The site on this target, a DUF3617 domain-containing protein from Comamonadaceae, poses a mixed chemical problem. Nonpolar side chains on its strands lie among loops rich in proline, arginine and other polar residues. A binder must cover the greasy surface without stranding polar groups that would otherwise be satisfied by water.

Target sequence: MRFNPLYLLALGAALWVAQTAAQGTQGKKNPMPARKSGLWEVTLRGESPGPRQGQTVLQCTNTEAEAYMLMSIVPGQENCGEVKVARRAKGAGYDIRTVCQTHSNRVDTRMELTGDLQTAYVGRFSAKYSQRPLRDPGPTVFEGRWLGDCKLGQRPGDMVLPNGVTVNVVDDKKRAEAHETEEHGHARR

Starting design, an 84-residue helical minibinder: SKKEELRKILKKAFENPDVAMEELVKFLEELKEEKASAEEIEELKEEAEKMIKEMKDNPKIKTSTIVFFYLYTMSKLEDILEEQ

Predicted starting complex, target first:
């Protein structure tokens, strides 16, 4: 290494700027495990079994949409600053921990994901809210079953609710981008 | 009325889902304690169905919010109905 201190300072500054730009453009990694692409039947239920059936949702996923789909039915998963995924030591599956921010809460969620993400799985979760915790968290178990290809007319990101209403989790990002563009006084009536 | 109260709660999810969730849990607990009739429960299910259709086209509402509030509400109304 030659001793060119002025030269080294210039290189250092350039590297710093490039590193900052890369940090600014490096989005979130999604360490979540991925389900097989296609149509999934996901049934939500509580831990306390009764004679009642859970609510069933259909999800059309692919490689790109899966980043938004697996956890989309778990509450409080919109703005997560921490996601930790570990394979379970015994049996197939994953232990997942997230720390996320909702409007007024920090939400610490733990999930055990067991079974086979290519055919059928079970997720069990619990959450701790930083504010007054919910007295009744609702369904805490979801069971997924692969049904094959998405149906004609379905798009990746589609979720079909029990009443037949379809929503799309990928569209949230598109709608948010469109809304930001329109913030200059609703010019696009 | 109970329908109007549920509607107001679900609309709050647009701006503050945490507050809306607390109110929804309390509303449903009170509904259960009052032993709401099957007719009243079915009317509330219809109101939730109407609200989710309105919410899905609103660009200010995230899909996760829509899905969670719908599934939670319908699950709890069904539980109350079956316990009657």
């Amino acid at each position: 290494m030659r001793f060119n201190p002025l030269y080294l300072l210039a290189l250092g500054a350039a590297l710093w700027v490039a590193q900052t730009a890369a940090q600014g453009t490096q989005g979130k990694k999604n360490p979540m495990p991925a389900r097989k692409s296609g149509l999934w039947e996901v049934t939500l239920r509580g831990e306390s079994p009764g004679p009642r059936q859970g609510q069933t949702v259909l999800q059309c996923t692919n490689t790109e949409a899966e980043a938004y789909m697996l956890m989309s039915i778990v509450p409080g998963q919109e703005n997560c600053g921490e996601v930790k995924v570990a394979r379970r030591a015994k049996g197939a599956g994953y232990d997942i921990r997230t720390v996320c921010q909702t409007h007024s809460n920090r939400v610490d969620t733990r999930m055990e994901l067991t079974g086979d993400l290519q055919t059928a799985y079970v997720g069990r979760f619990s959450a701790k809210y930083s504010q007054r915790p919910l007295r009744d968290p609702g369904p805490t178990v979801f069971e997924g079953r692969w049904l094959g290809d998405c149906k004609l007319g379905q798009r990746p990101g589609d979720m079909v609710l029990p009443n037949g209403v379809t929503v799309n989790v990928v569209d949230d990002k598109k709608r948010a981008e469109a809304h930001e563009t329109e913030e200059h006084g609703h010019a696009r009536r | 009325s109970k329908k109007e109260e549920l509607r107001k709660i679900l609309k709050k999810a647009f701006e503050n889902p945490d507050v809306a969730m607390e109110e929804l849990v309390k509303f449903l607990e009170e509904l259960k304690e009052e032993k709401a009739s099957a007719e009243e429960i079915e009317e509330l299910k219809e109101e939730a169905e109407k609200m989710i259709k309105e919410m899905k086209d609103n660009p200010k509402i995230k899909t996760s919010t829509i899905v969670f509030f719908y599934l939670y509400t319908m699950s709890k109304l069904e539980d109350i109905l079956e316990e009657q």

Every structure and outcome here is predicted by computation, and none is measured. Each variant is made from the incumbent, the best design so far, and compared with it.

## Variant 1: a larger ring

F68W ranks higher than the starting design and becomes the incumbent. Binder position 68, in helix 4, lies against the target's Pro75 with either ring. Proline is a good partner for aromatic faces, and tryptophan's broader face may cover it better. Nearby adjustments could also contribute: binder Met21 and Ile66 reach target Tyr129 and Val167, respectively, although binder Tyr72 leaves target Pro137.

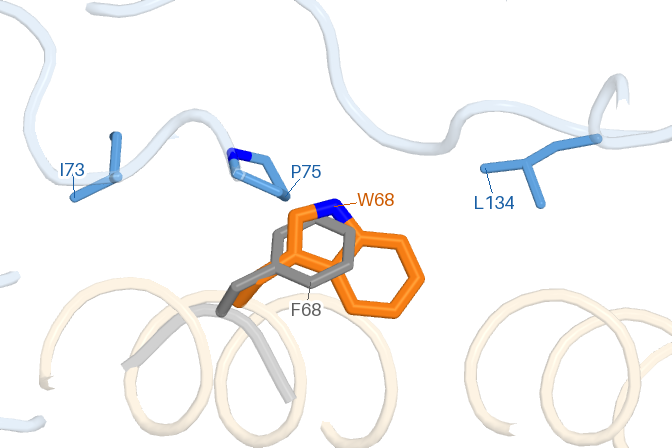
F68W beside target Ile73, Pro75 and Leu134, with the old side chain gray, the new one orange and target residues blue. Here and below, any dashes link polar atoms that lie close in one sampled model; a bond that most other predictions lack is treated as absent in the text.

## Variant 2: one more carbon

With V67I, the design ranks about level with the incumbent, so valine stays. In helix 4, binder Val67 nestles against the target's Ile73, Met159 and Leu161. Isoleucine keeps Ile73 and Met159 but trades Leu161 for Val167, apparently exchanging one hydrophobic contact for an equivalent one.

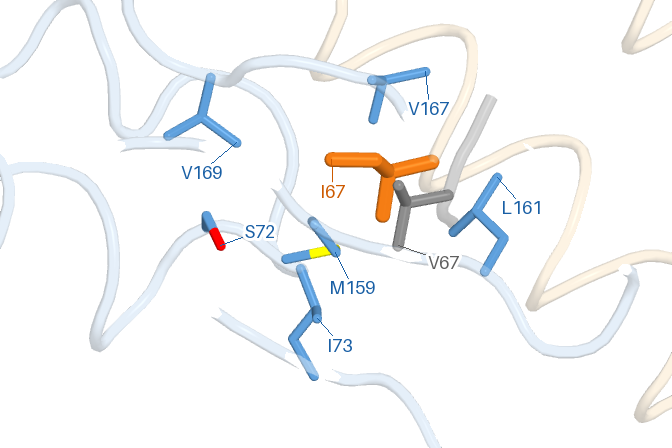
V67I with target Ser72, Ile73, Met159, Leu161, Val167 and Val169.

## Variant 3: from acid to aromatic

D18F is more likely to bind, by the model, and is carried forward. Binder Asp18, in helix 2, hydrogen-bonds to the target's Thr102, Ser104 and Asn105. Phenylalanine gives up those bonds and instead presses against target Pro75, Thr102, His103, Asn105, Val107, Tyr129 and Pro133. Binder Met21 and Glu22 also settle onto that last proline.

The likely lesson is that a polar rim can surround a largely hydrophobic pocket. A carboxylate pays heavily to shed its water, whereas a phenyl ring benefits from burial.

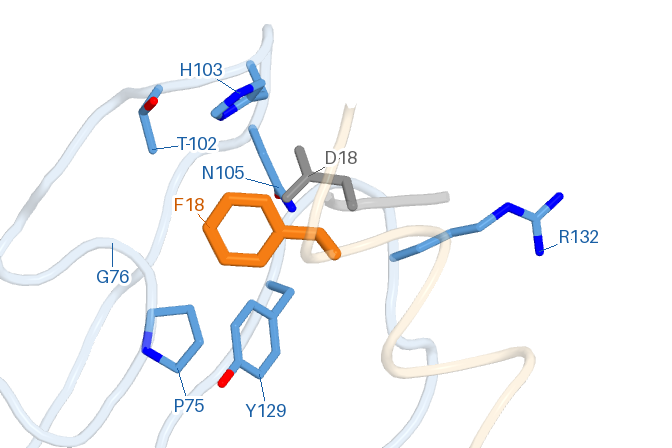
D18F among target Pro75, Gly76, Thr102, His103, Asn105, Tyr129 and Arg132.

## Variant 4: two loops and a helix

N16S/P59E/E78L scores far below the incumbent and is discarded. In the binder's loops, Ser16 lacks the steady contact that asparagine makes with target His103, and Glu59 only grazes target Arg175, where proline rests on both Arg175 and His179. In helix 4, Leu78 loosens the contact with target Gln53.

The whole pose shifts, and binder Phe18 loses target Tyr129. Since the replacements arrive together, none can be assigned the blame.

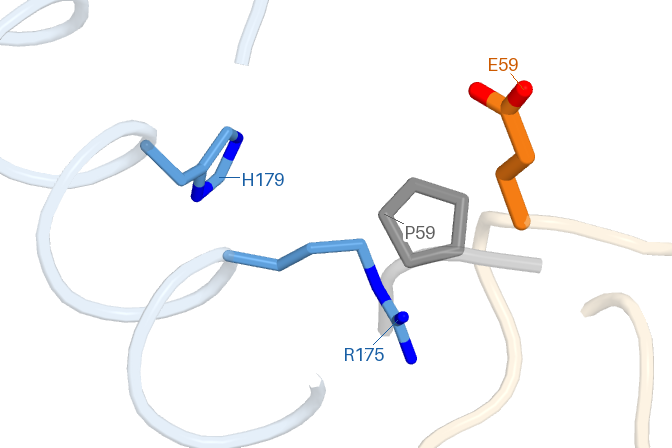
P59E, one of the three replacements, with target Arg175 and His179.

## Variant 5: the end of helix 1

E15Y makes no appreciable difference to the ranking and is not kept. Binder residue 15 hydrogen-bonds to target His103 through its backbone, and tyrosine does the same. A main-chain bond can survive a drastic change of side chain, and the new ring finds no partner on the target.

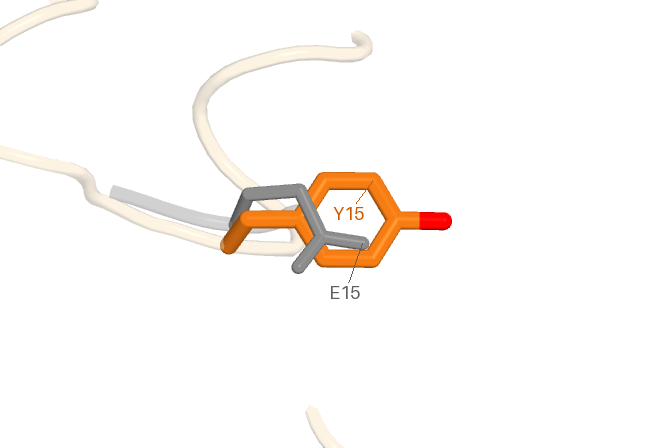
E15Y, with no target residue close enough to be drawn.

## Variant 6: methionine in helix 4

The score for E78M is about equal to the incumbent's, and glutamate remains. Binder Glu78 leans on target Gln53, while methionine makes no lasting contact with the target. Neither the charge nor this contact seems to contribute much.

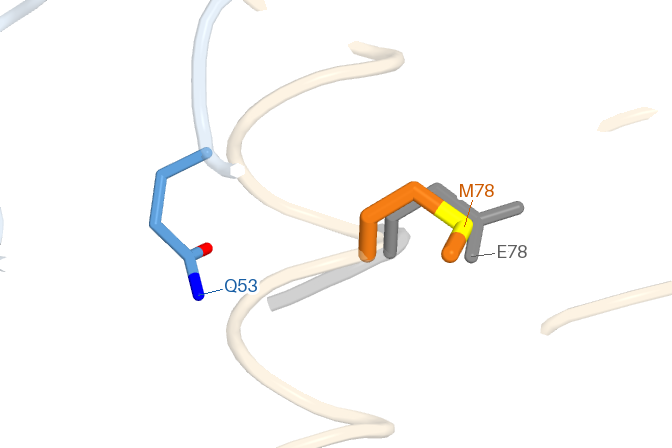
E78M near target Gln53.

## Variant 7: from hydroxyl to amide

By the model, T65N is far less likely to bind, and it is dropped. Binder Thr65, in helix 4, only brushes target Pro75, and asparagine likewise brushes Pro75 and Gly76. The losses appear elsewhere: binder Pro17 and Phe18 come off target His103, and binder Met21 comes off target Pro75.

The residue's own contacts do not explain so large a fall. Perhaps asparagine, more polar and without threonine's methyl group, disturbs the way helices 2 and 4 sit together on the target.

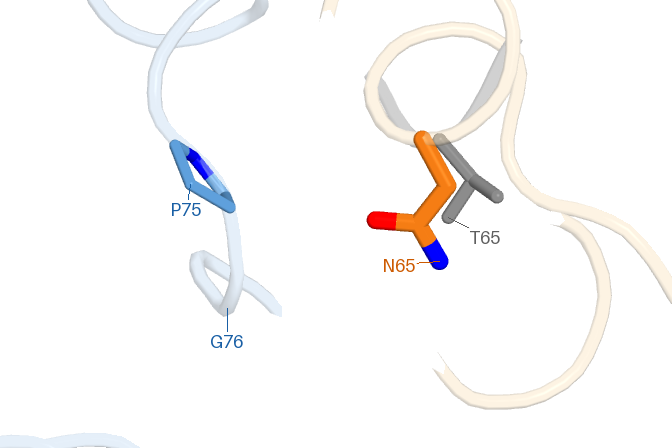
T65N beside target Pro75 and Gly76.

## Variant 8: a shorter acid in helix 2

E29D ranks neither higher nor lower to any real degree, so the incumbent stands. Binder Glu29 is only just within reach of target Arg135 in this design, and the shorter aspartate has no steady partner. Losing such a marginal contact appears to cost little.

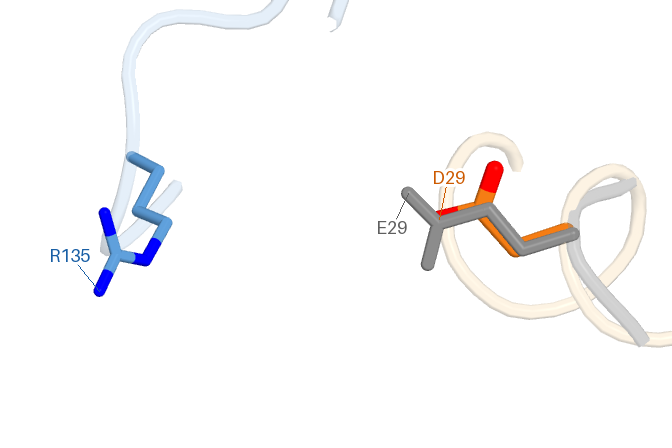
E29D near target Arg135.

## Variant 9: the loop before helix 4

P59D scores on a par with the incumbent and is set aside. Binder Pro59 rests against target Arg175 and His179, whereas aspartate hydrogen-bonds to Arg175 through its backbone, with no salt bridge. Position 59 can thus lose proline and take a negative charge, which suggests that these changes alone do not account for variant 4.

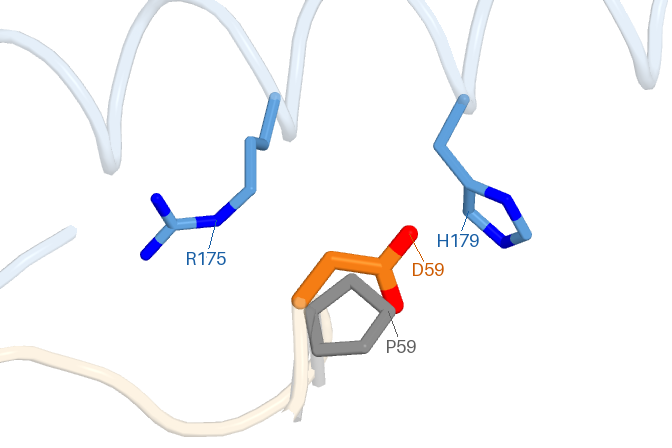
P59D with target Arg175 and His179.

## Variant 10: a shorter acid in helix 4

For E78D, the modelled likelihood of binding is essentially unchanged, and Glu78 stays in the binder. Aspartate trades the contact with target Gln53 for a hydrogen bond to target Gln55. Such a bond may merely replace one to water. Together with the methionine result, this marks position 78 as tolerant.

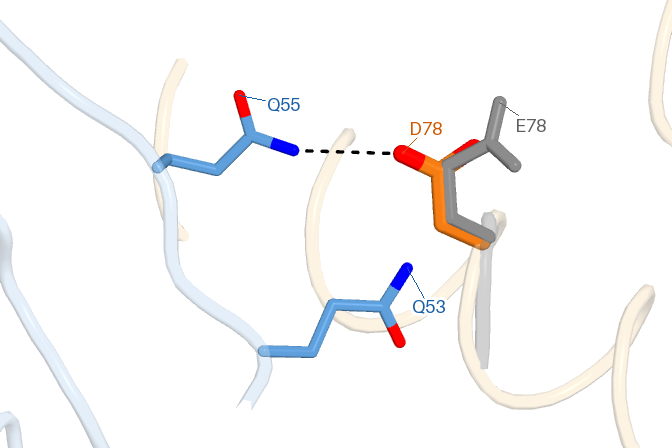
E78D with target Gln53 and Gln55.

## Variant 11: alanine in helix 3

E49A leaves the ranking much where it is and is not adopted. Binder Glu49 lies against target Asn163 and hydrogen-bonds to it, while alanine hardly reaches it. A bond that looks convincing in a structure can evidently be dispensable, probably because water serves both partners nearly as well.

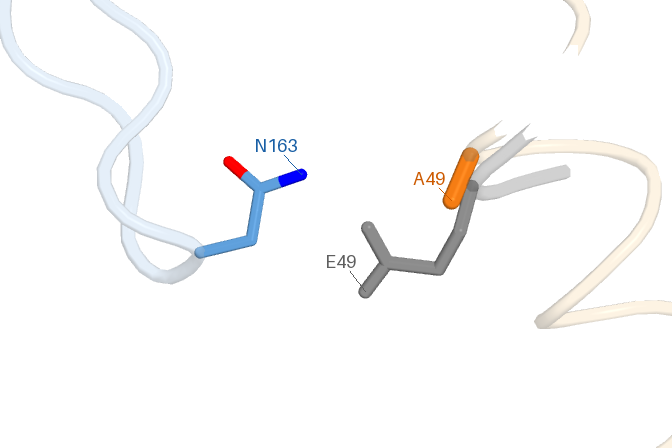
E49A near target Asn163.

## Variant 12: helices 2 and 4 together

V25I/T63A/S75G ranks higher, and all three replacements pass into the new incumbent. In binder helix 2, Val25 touches target Pro137, and isoleucine extends that contact to Pro133 and Arg135. At the start of helix 4, Ala63 loses threonine's side-chain hydrogen bonds to target Asn168 and Asp172 and its contact with Met159. It keeps the backbone bond to Asp172 and still sits on Val167 and Val169.

Farther along, binder Gly75 gives up serine's bond to the backbone of target Gln53 and only skims Pro51 and Gln55. Binder Leu71 gains a backbone bond to target Gln55 and a contact with Val57. Smaller side chains may let helix 4 settle while isoleucine adds buried surface, but the contributions cannot be separated.

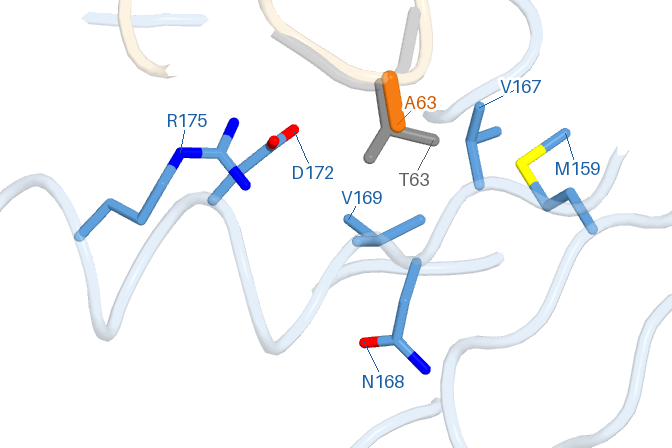
T63A, one of the three replacements, with target Met159, Val167, Asn168, Val169, Asp172 and Arg175.

## Variant 13: imidazole at position 18

F18H scores below the incumbent, which keeps its phenylalanine. Binder Phe18 now fits among target Gly76, Thr102, His103, Asn105, Val107, Tyr129 and Arg132. Histidine stays against Tyr129 and hydrogen-bonds to Asn105 but loses the rest. Aromatic character alone seems insufficient, as the smaller, more polar ring fills the pocket less well.

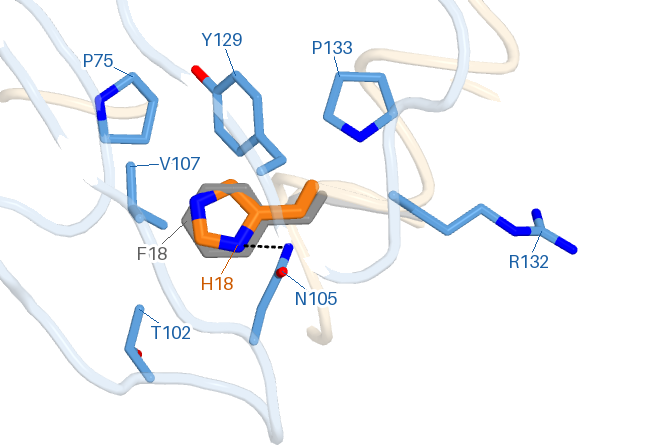
F18H with target Pro75, Thr102, Asn105, Val107, Tyr129, Arg132 and Pro133.

## Variant 14: an acid beside arginines

E22D is about as likely to bind as the incumbent, by the model, and is not retained. In helix 2, either acid lies along target Arg132, Pro133 and Leu134 and bonds to the backbone of Leu134 and Arg135. Aspartate adds salt bridges to both arginines, but binder Glu29 loses its own to Arg135. The charge pairing may be redistributed more than strengthened.

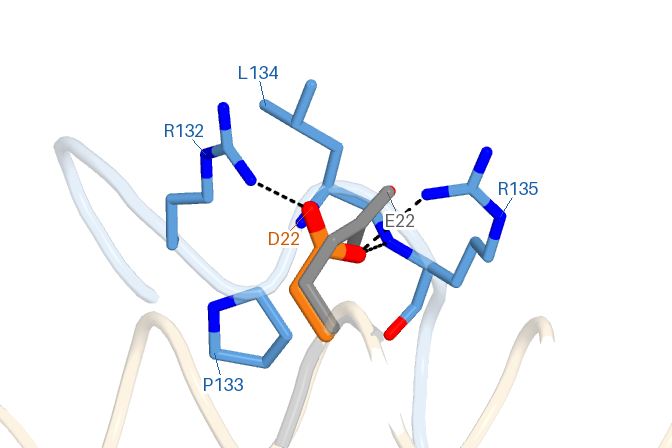
E22D with target Arg132, Pro133, Leu134 and Arg135.

## Variant 15: one base for another

The ranking holds steady with K53R, so lysine stays. Binder Lys53, in helix 3, lies across target Val165, and arginine does too. Valine has no charge to pair with, so the contact presumably uses the hydrocarbon stem that both side chains share.

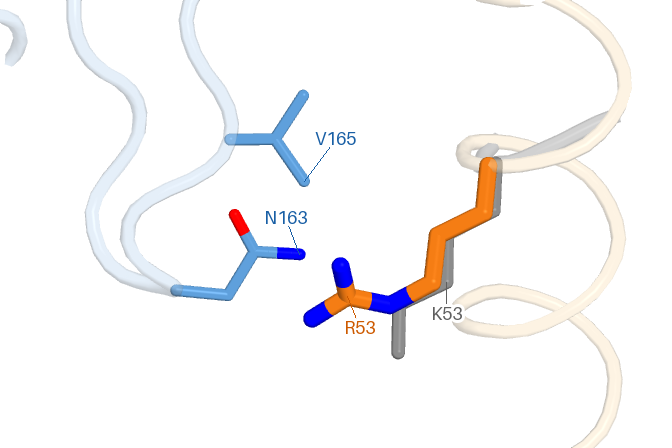
K53R near target Asn163 and Val165.

## Variant 16: an amide at position 18

F18Q ranks lower and is rejected. Of the pocket around the phenyl ring, glutamine touches only target His103, and binder Asn16 and Met21 lose target His103 and Pro133, respectively. Aspartate, histidine and glutamine all trail phenylalanine here, which points to a need for nonpolar bulk.

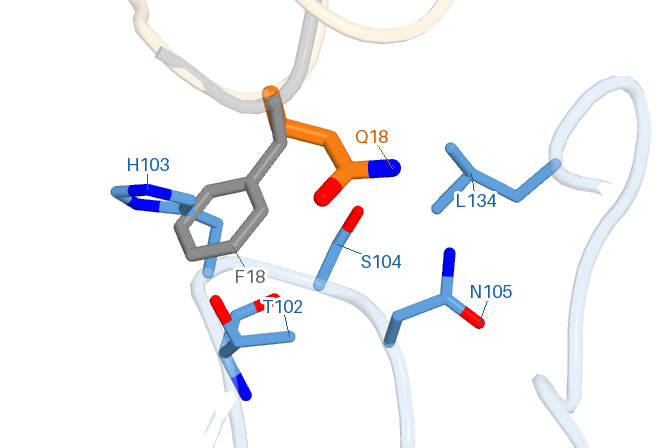
F18Q, with the old binder laid onto the new pose, beside target Thr102, His103, Ser104, Asn105 and Leu134.

## Variant 17: a charge reversal

K53E scores roughly even with the incumbent and is not taken up. Glutamate makes only glancing contact with target Val165, where the binder's lysine lies against it. With lysine, arginine and glutamate all comparable, neither the charge nor this contact appears important.

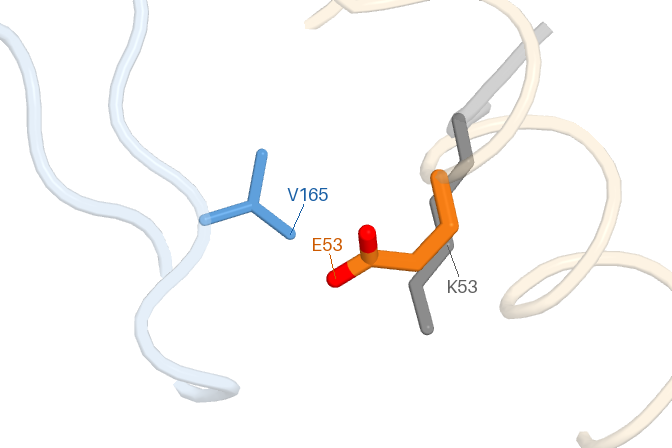
K53E near target Val165.

## Variant 18: threonine against the strands

L71T ranks alongside the incumbent, and leucine is kept. Binder Leu71, in helix 4, meets target Leu44, Gln55, Val57 and Pro162. Threonine retains Leu44 and Gln55 but loses the others, along with the backbone bond to Gln55. New contacts elsewhere, such as binder Trp68 with target Pro137, may compensate, though the contacts do not fully explain this tolerance.

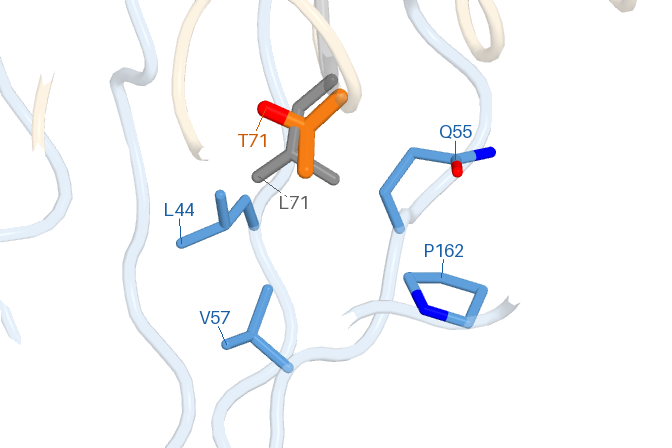
L71T with target Leu44, Gln55, Val57 and Pro162.

## The design and its site

The best design overall is variant 12, which carries D18F/V25I/T63A/F68W/S75G. It ranks far higher than the start, and its interface is predicted with confidence.

Final sequence: SKKEELRKILKKAFENPFVAMEELIKFLEELKEEKASAEEIEELKEEAEKMIKEMKDNPKIKASTIVWFYLYTMGKLEDILEEQ

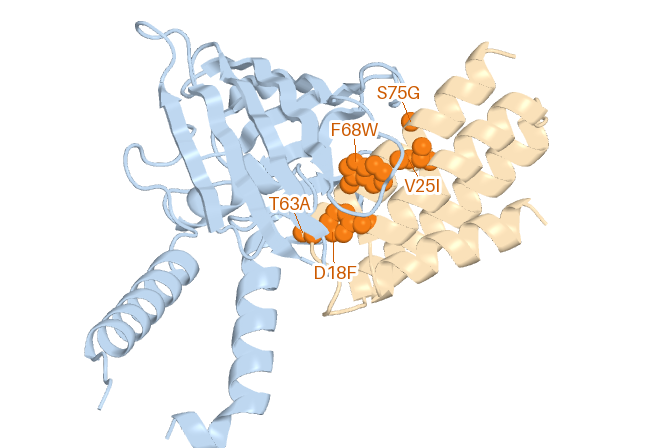
The final complex, with the target pale blue, the binder pale orange and side chains that differ from the start as orange spheres.

The predictions favor nonpolar packing from binder helices 2 and 4. The clearest preference is for a large hydrophobic ring at position 18, against target Val107 and Tyr129, followed by tryptophan at 68 over target Pro75. Isoleucine at 25, alanine at 63 and glycine at 75 are favored as a set. Binder Val67, Tyr70 and Leu71 cover the patch formed by target Leu44, Val57, Met159, Leu161 and Pro162, with room for isoleucine at 67 or threonine at 71.

Binder positions 15, 22, 29, 49, 53, 59 and 78 tolerate the single replacements tried, and extra hydrogen bonds or salt bridges there bring no predicted gain. The predictions argue against polar residues at 18, asparagine in place of Thr65, and the combination N16S/P59E/E78L.